The target was a bacterial TetR/AcrR family transcriptional regulator.

Target sequence: MGSSRGARRPRIDAATRERVTAAPNRSGTKGAATQTRLLDSALAVFGREGHAGFTVHAVVAESGVSLGSLYHHFGSFHGLASALYARCMADLLDALIARIEHARTARGGVTAVVEGYLAHAVENPIPMRFIYASSYATYLPEHAATIAAIKGPRLEVLGRFLHNHVEKGRIVVLPEPLYEMLIIGPVSEVCERWLAGDARYDLAIAGKYLPERIWRSIRAPHQTRLSSKPSHGP

Starting binder: MRDYLGHFNKQDVREFLDDIRRDFEKHFAGEPEEFRSHAASVLASLEAEVAAARSPEDYVRLMQKAEALVDEVDREGD

Folding the sequences together gives this model.
Amino acid sequence: MGSSRGARRPRIDAATRERVTAAPNRSGTKGAATQTRLLDSALAVFGREGHAGFTVHAVVAESGVSLGSLYHHFGSFHGLASALYARCMADLLDALIARIEHARTARGGVTAVVEGYLAHAVENPIPMRFIYASSYATYLPEHAATIAAIKGPRLEVLGRFLHNHVEKGRIVVLPEPLYEMLIIGPVSEVCERWLAGDARYDLAIAGKYLPERIWRSIRAPHQTRLSSKPSHGP
Amino acid sequence: MRDYLGHFNKQDVREFLDDIRRDFEKHFAGEPEEFRSHAASVLASLEAEVAAARSPEDYVRLMQKAEALVDEVDREGD
């Protein structure tokens, strides 16, 4: 019934633009519940058994949903794993988007994203471990479109925030892949090592230092029309 | 920026300034007092102007001033 997706909010007062709703189709609702149950069971199996125990048989046993129904909804066990990856990524990206929803300064938004990443890893360790372990989802071309359909719109929202501040001269101009490398790379690496049990890494300490260090790595140099500093020659 | 004359109302500007105030409070607390006092003073002045504003041209002008404050604080944190 009536799901409206957020197309882009125009000028937004989001005011409540109109909405579209429709009467429910109960078989679709049951299918969605079964899909959620399979995904939840798959994540639980992974959390308990790790990569080695993450099998279709274990998920069927955990969920109580038949193998035939699993294949009906996901096509294959790898299709289920890809859908689980997409869900874990969506939840992470949604948490980051929520952190920038009201940020108006570049510093405020970048540091909030880094803090949000750390908080999400602390609150959702099993989903994050699944993201880091998911070579299945990232190497098979037949699932790439499904993953891109979930990640793409969310990455567009984060990218709009970033590129708005690049256009305004608050963040340096870089080749596109380096923004993710510099903003997410360090916090992702710390979280991955922490989740692997490496005692050298502490996310409370990371939260104390990383947001400011990451912000400084991408902030635009101070420049004015009257940039009056003498030569900076090396 | 001028292209959005019909796209800003008083509430839009007010929400933008509220968001800036939240950013100041959360992410700039470690800056020198002189910096924070200046930024807070400019922000308070803009908040007062919004309360008095009545026209689309006022709202565009105030959004431009708010953006200039953002430019100032994001670039002067050396």
């Amino acid at each position: 019934m009536g799901s409206s997706r957020g197309a882009r909010r125009p000028r937004i007062d989001a005011a409540t633009r109109e909405r579209v709703t429709a009467a429910p189709n109960r078989s679709g609702t049951k299918g969605a519940a079964t899909q959620t149950r399979l995904l939840d069971s798959a994540l639980a199996v992974f959390g308990r058994e790790g990569h080695a125990g993450f099998t279709v048989h274990a998920v069927v046993a955990e969920s109580g949903v038949s193998l035939g129904s699993l294949y009906h909804h996901f096509g294959s066990f790898h299709g289920l794993a890809s859908a689980l990856y997409a869900r874990c990524m969506a939840d992470l990206l949604d948490a980051l988007i929520a952190r920038i929803e009201h940020a108006r300064t570049a510093r405020g938004g970048v540091t909030a994203v880094v803090e949000g990443y750390l908080a999400h890893a602390v609150e959702n360790p099993i989903p994050m471990r699944f993201i880091y372990a998911s070579s299945y989802a990232t190497y098979l071309p037949e699932h790439a479109a499904t993953i891109a359909a979930i990640k793409g719109p969310r990455l567009e929202v984060l990218g709009r925030f970033l590129h708005n501040h690049v256009e305004k001269g608050r963040i340096v101009v870089l080749p596109e892949p380096l923004y993710e490398m510099l903003i997410i790379g360090p916090v992702s690496e710390v979280c991955e090592r922490w989740l692997a049990g490496d005692a050298r890494y502490d996310l409370a300490i990371a939260g104390k230092y990383l947001p400011e260090r990451i912000w400084r790595s991408i902030r635009a140099p101070h420049q004015t029309r009257l940039s009056s500093k003498p030569s900076h020659g090396p | 920026m001028r292209d959005y004359l019909g796209h800003f109302n008083k509430q839009d500007v007010r929400e933008f300034l509220d968001d800036i105030r939240r950013d100041f409070e959360k992410h700039f607390a470690g800056e020198p007092e002189e910096f924070r006092s200046h930024a807070a003073s400019v922000l308070a002045s803009l908040e007062a102007e919004v309360a008095a504003a009545r026209s689309p041209e006022d709202y565009v002008r105030l959004m431009q001033k708010a953006e200039a404050l953002v430019d100032e604080v994001d670039r002067e944190g050396d």

Every structure and every effect on binding here was computed rather than measured, and reflects how a structure prediction model judged the interface.

## Mutant 1: F28L and D74E

F28L with D74E made the starting design far less likely to bind, by the model. The binder's loop residue F28 had rested against target T105 and R107, while D74, in helix 3, had hydrogen-bonded to the backbone of target A106 and R107. The mutant could not be placed reliably, so neither replacement could be singled out.

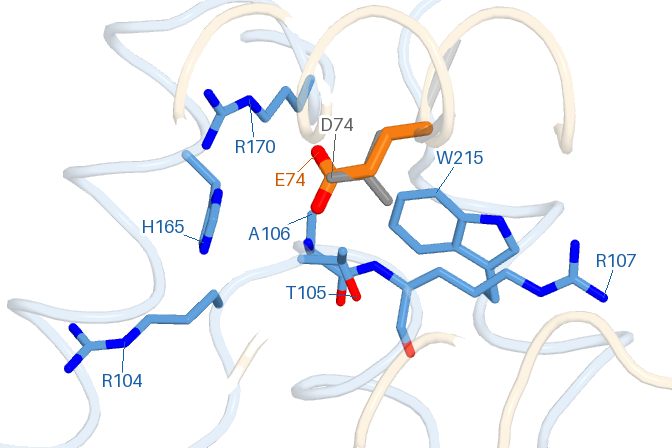
D74E laid onto the earlier pose, with the old side chain gray, the new one orange and target residues, including A106, R107 and R170, blue. Here and below, any dashes link polar atoms that lie close in one sampled model; the text goes by what most predictions agree on, which may be fewer bonds.

## Mutant 2: D19S and D74E

Pairing D19S with D74E gave a mutant the model found less likely to bind. In helix 1, S19 still touched target R104 but lacked the aspartate's salt bridge to it and its contact with target H102. Binder E74 kept the backbone hydrogen bonds and added a salt bridge to target R170. Glutamate could evidently fit there, suggesting that F28L had contributed to mutant 1's larger drop.

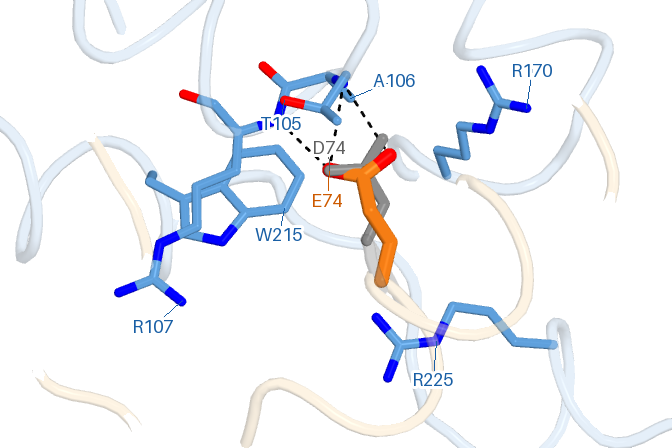
D74E beside target T105, A106, R107 and R170.

## Mutant 3: D23N and V70M

With D23N and V70M, predicted binding became far less likely. Binder D23, in helix 1, had hydrogen-bonded to the backbone of target R104 and T105 and to the T105 side chain. Binder V70, in helix 3, had sat against target T105 and R170. No dependable pose emerged; asparagine may have been a poorer hydrogen-bond acceptor, or methionine too long.

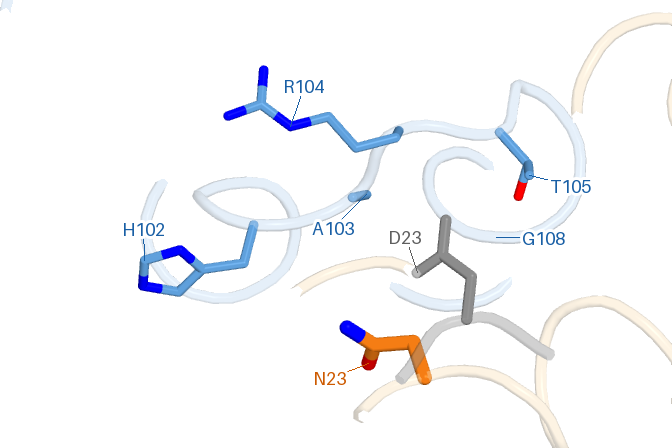
D23N on the earlier pose, near target R104 and T105.

## Mutant 4: R22A and E67L

The R22A and E67L mutant was far less likely to bind, according to the model. Binder R22 had only grazed target H102, whereas E67, in helix 3, had formed salt bridges with target K168 and R170. Removing that acid seemed the likelier cause, although the new complex was too uncertain to confirm it.

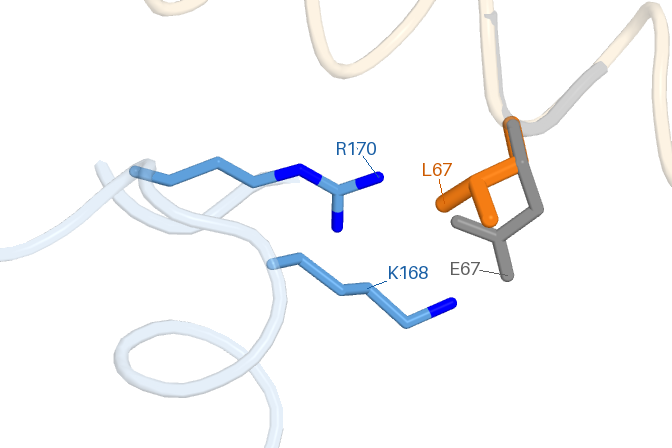
E67L on the earlier pose, with target K168 and R170.

## Mutant 5: F8Y and D71S

F8Y and D71S together made the design far more likely to bind, by the model, and this mutant became the incumbent. Binder position 8, in a loop, had no lasting target contact with either ring. In helix 3, D71's salt bridge to target R170 gave way to a hydrogen bond from serine, and the pose shifted. A small neutral partner may have let the helix settle better, but the contacts alone did not explain so large a gain.

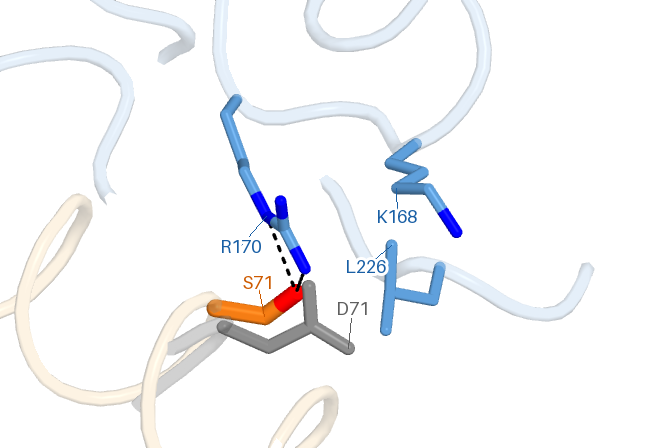
D71S with target K168, R170 and L226.

## Mutant 6: F28M and E76L

Adding F28M and E76L to the incumbent left it far less likely to bind in the prediction. Both lay in binder loops: F28 had covered target T105 and R107, while E76 had merely brushed target H222. As in mutant 1, the model found no trustworthy arrangement, which pointed tentatively to the missing aromatic ring.

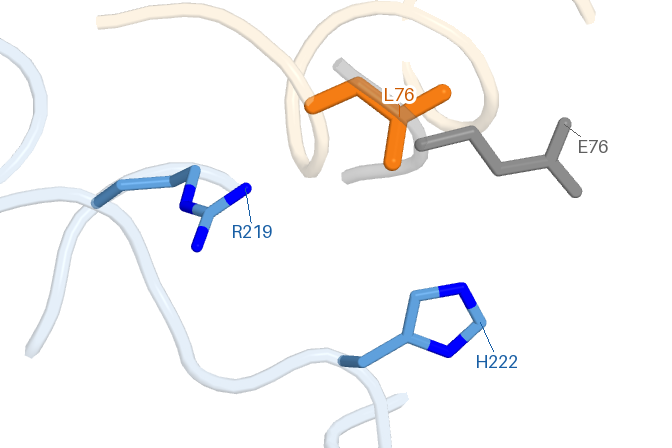
E76L on the earlier pose, near target R219 and H222.

## Mutant 7: I20L and G77A

The mutant carrying I20L and G77A was more likely to bind, by the model, and both replacements were kept. In helix 1, I20 had leaned on target R104, whereas L20 only skimmed R104 and T105. Near the binder's C terminus, A77 made a backbone hydrogen bond to target R219, which glycine had scarcely reached. The pose shifted, and binder R75 lost a hydrogen bond to the backbone of target K168. Alanine, being less flexible, may have steadied the tail.

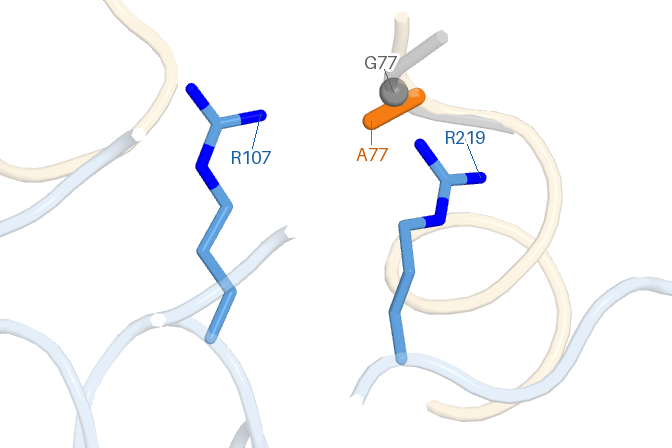
G77A with target R107 and R219, the old binder laid onto the new pose.

## Mutant 8: F16N and V70W

After F16N and V70W, the model rated binding far less likely. Binder F16, in helix 1, had lain against target R104, and binder V70 against target T105 and R170. With no credible pose to inspect, both the loss of a ring beside arginine and crowding by tryptophan remained plausible causes.

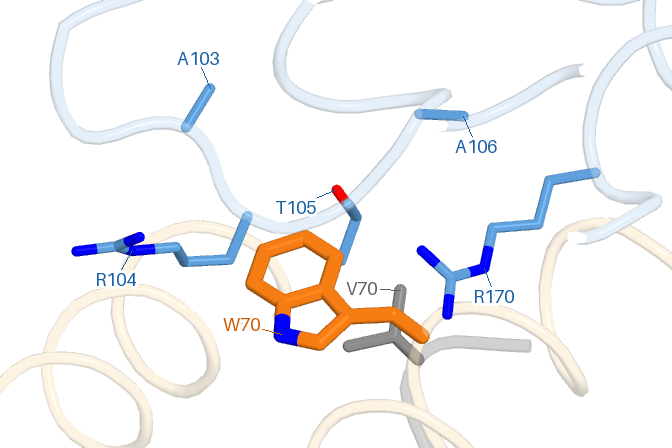
V70W on the earlier pose, among target T105, A106 and R170.

## Mutant 9: H27S and S71Q

H27S plus S71Q was judged far less likely to bind than the incumbent by the model. In helix 1, H27 had contacted target G108 and hydrogen-bonded to target T111, while binder S71 had hydrogen-bonded to target R170. The mutant's placement was unresolved. Serine may have been too short at 27, or glutamine too long at 71.

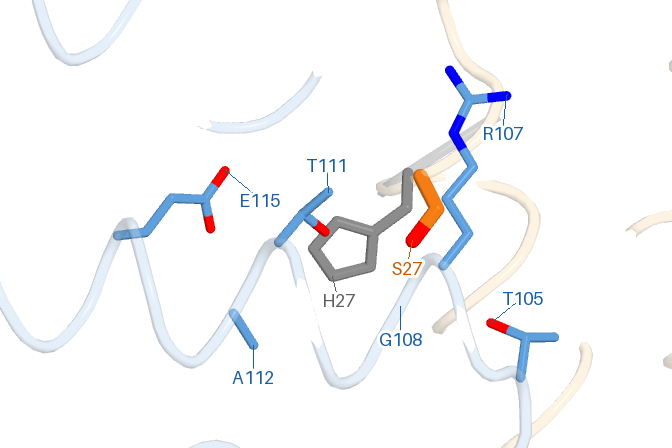
H27S on the earlier pose, near target R107, G108 and T111.

## Mutant 10: F16E and R75D

F16E and R75D produced a design predicted to be far less likely to bind. Binder F16 had rested on target R104, while R75, in helix 3, had made only glancing contacts around target R170 and H222. No reliable complex was found. Despite the basic target residues nearby, extra negative charge apparently did not make up for the side chains removed.

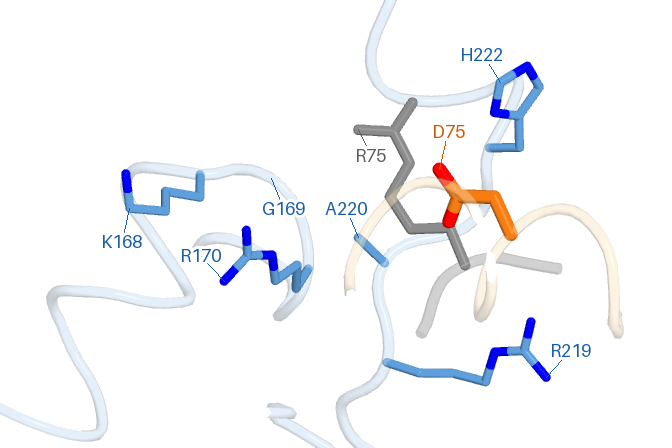
R75D on the earlier pose, near target K168, R170 and H222.

## Mutant 11: D19E and D74N

With D19E and D74N, the binder was less likely to bind, by the model. Its E19 retained the salt bridge to target R104 and added a hydrogen bond to target H102. Its N74 left the backbone of target A106 and R107 for that of R170. As the pose shifted, binder L20 settled on target R104 and the tail's hydrogen bonds rearranged. A carboxylate suits backbone NH groups, so neutralizing position 74 was the more probable cost.

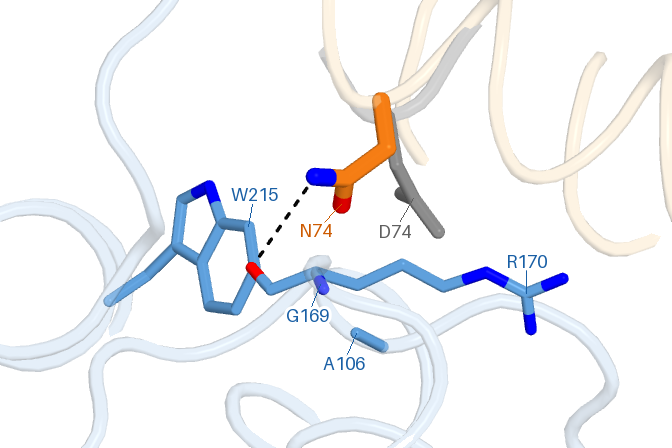
D74N with target A106, R170 and W215, the old binder laid onto the new pose.

## Mutant 12: E31F and D74I

Combining E31F with D74I made binding far less likely in the model. The binder's loop residue E31 had formed a salt bridge with target R107, whose backbone binder D74 had also held. Neither hydrophobic side chain could supply those polar interactions, which may be why no convincing pose appeared.

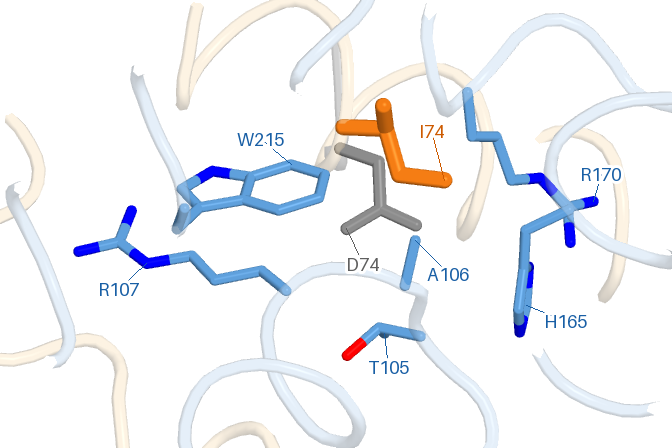
D74I on the earlier pose, beside target A106, R107 and W215.

## Mutant 13: H27Y and E67D

H27Y and E67D yielded a mutant more likely to bind, by the model, and it took over as the incumbent. Binder Y27 kept the backbone hydrogen bond to target R107 and the contact with G108, but lay against target T111 instead of hydrogen-bonding to it. Binder D67 formed salts bridges with target K168 and R170, where E67 had by then bridged only to R170. Binder D78 also gained a backbone hydrogen bond to target R219. The broader ring, the shorter acid or both could have helped.

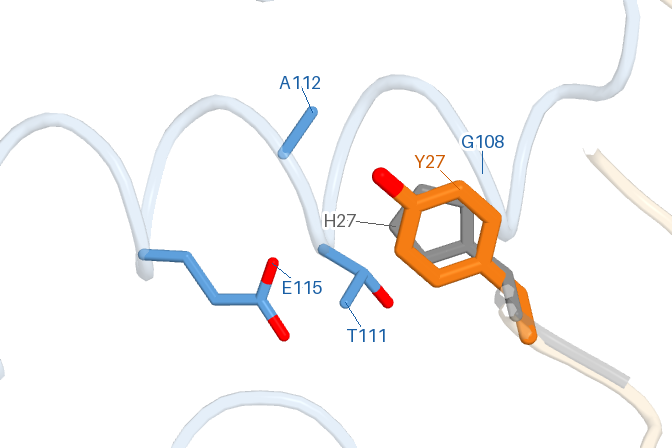
H27Y with target G108, T111, A112 and E115.

## Mutant 14: S37A and V70I

S37A with V70I came out far less likely to bind, in the model's assessment. Binder S37, in helix 2, had made no persistent target contact, while binder V70 had nestled against target T105 and R170. The mutant could not be positioned with confidence. Even one extra carbon at 70 may have been too much, although an effect of S37A on the fold was not excluded.

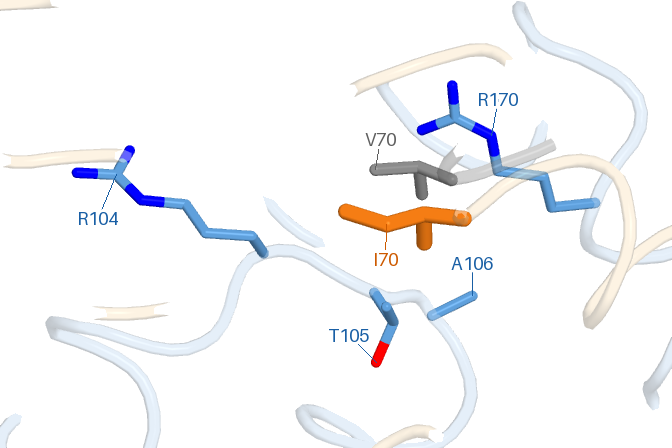
V70I on the earlier pose, beside target T105 and R170.

## Mutant 15: R2E and F28A

R2E and F28A left the design far less likely to bind, by the model. Binder position 2, in a loop, had no stable target contact before or after, whereas A28 lost the ring's contacts with target T105 and R107. The binder's tail also lost backbone hydrogen bonds to target R216 and R219. New contacts, including a salt bridge from binder K26 to target E115, apparently did not compensate.

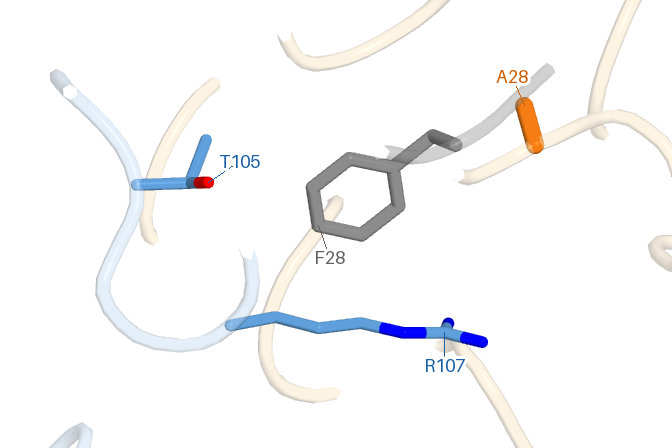
F28A with target T105 and R107.

## What the predictions favored

Mutant 13 was the best design overall. It carried F8Y, I20L, H27Y, E67D, D71S and G77A, and was far more likely to bind than the start, by the model, with a confidently predicted interface.

Final binder: MRDYLGHYNKQDVREFLDDLRRDFEKYFAGEPEEFRSHAASVLASLEAEVAAARSPEDYVRLMQKADALVSEVDREAD

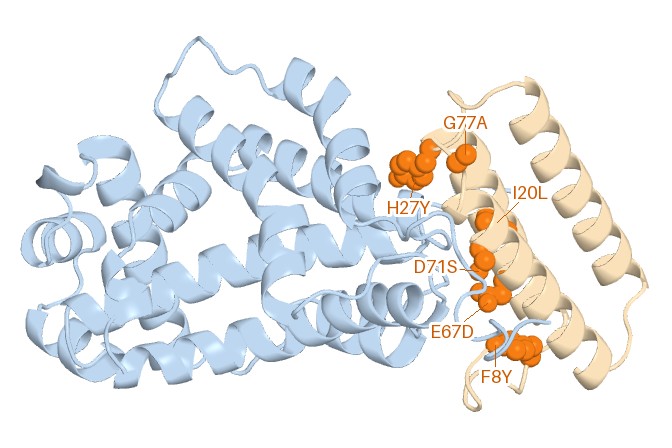
The final complex, with the target pale blue, the binder pale orange and side chains that differ from the start as orange spheres.

The predictions favored a binder that met the target's H102 to T111 stretch with well-placed acids and rings. Binder D23 and D74 held the target backbone from R104 to R107, while binder D19 and E31 paired with those arginines. Aromatic side chains supplied the packing: binder F16 on target R104, Y27 on target G108 and T111, and F28 on target T105 and R107.

Around target K168 and R170, the preferred binder combination was an aspartate at 67, a compact valine at 70 and a small polar serine at 71. The backbone of binder A77 and D78 tied the tail to target R216, R219 and H222.

The model disfavored mutants that removed a ring at binder 16, 27 or 28, neutralized an acid at 19, 23, 31, 67 or 74, lengthened D74, or enlarged V70 or S71. Because replacements always came in pairs, each of these single-position preferences remained an inference.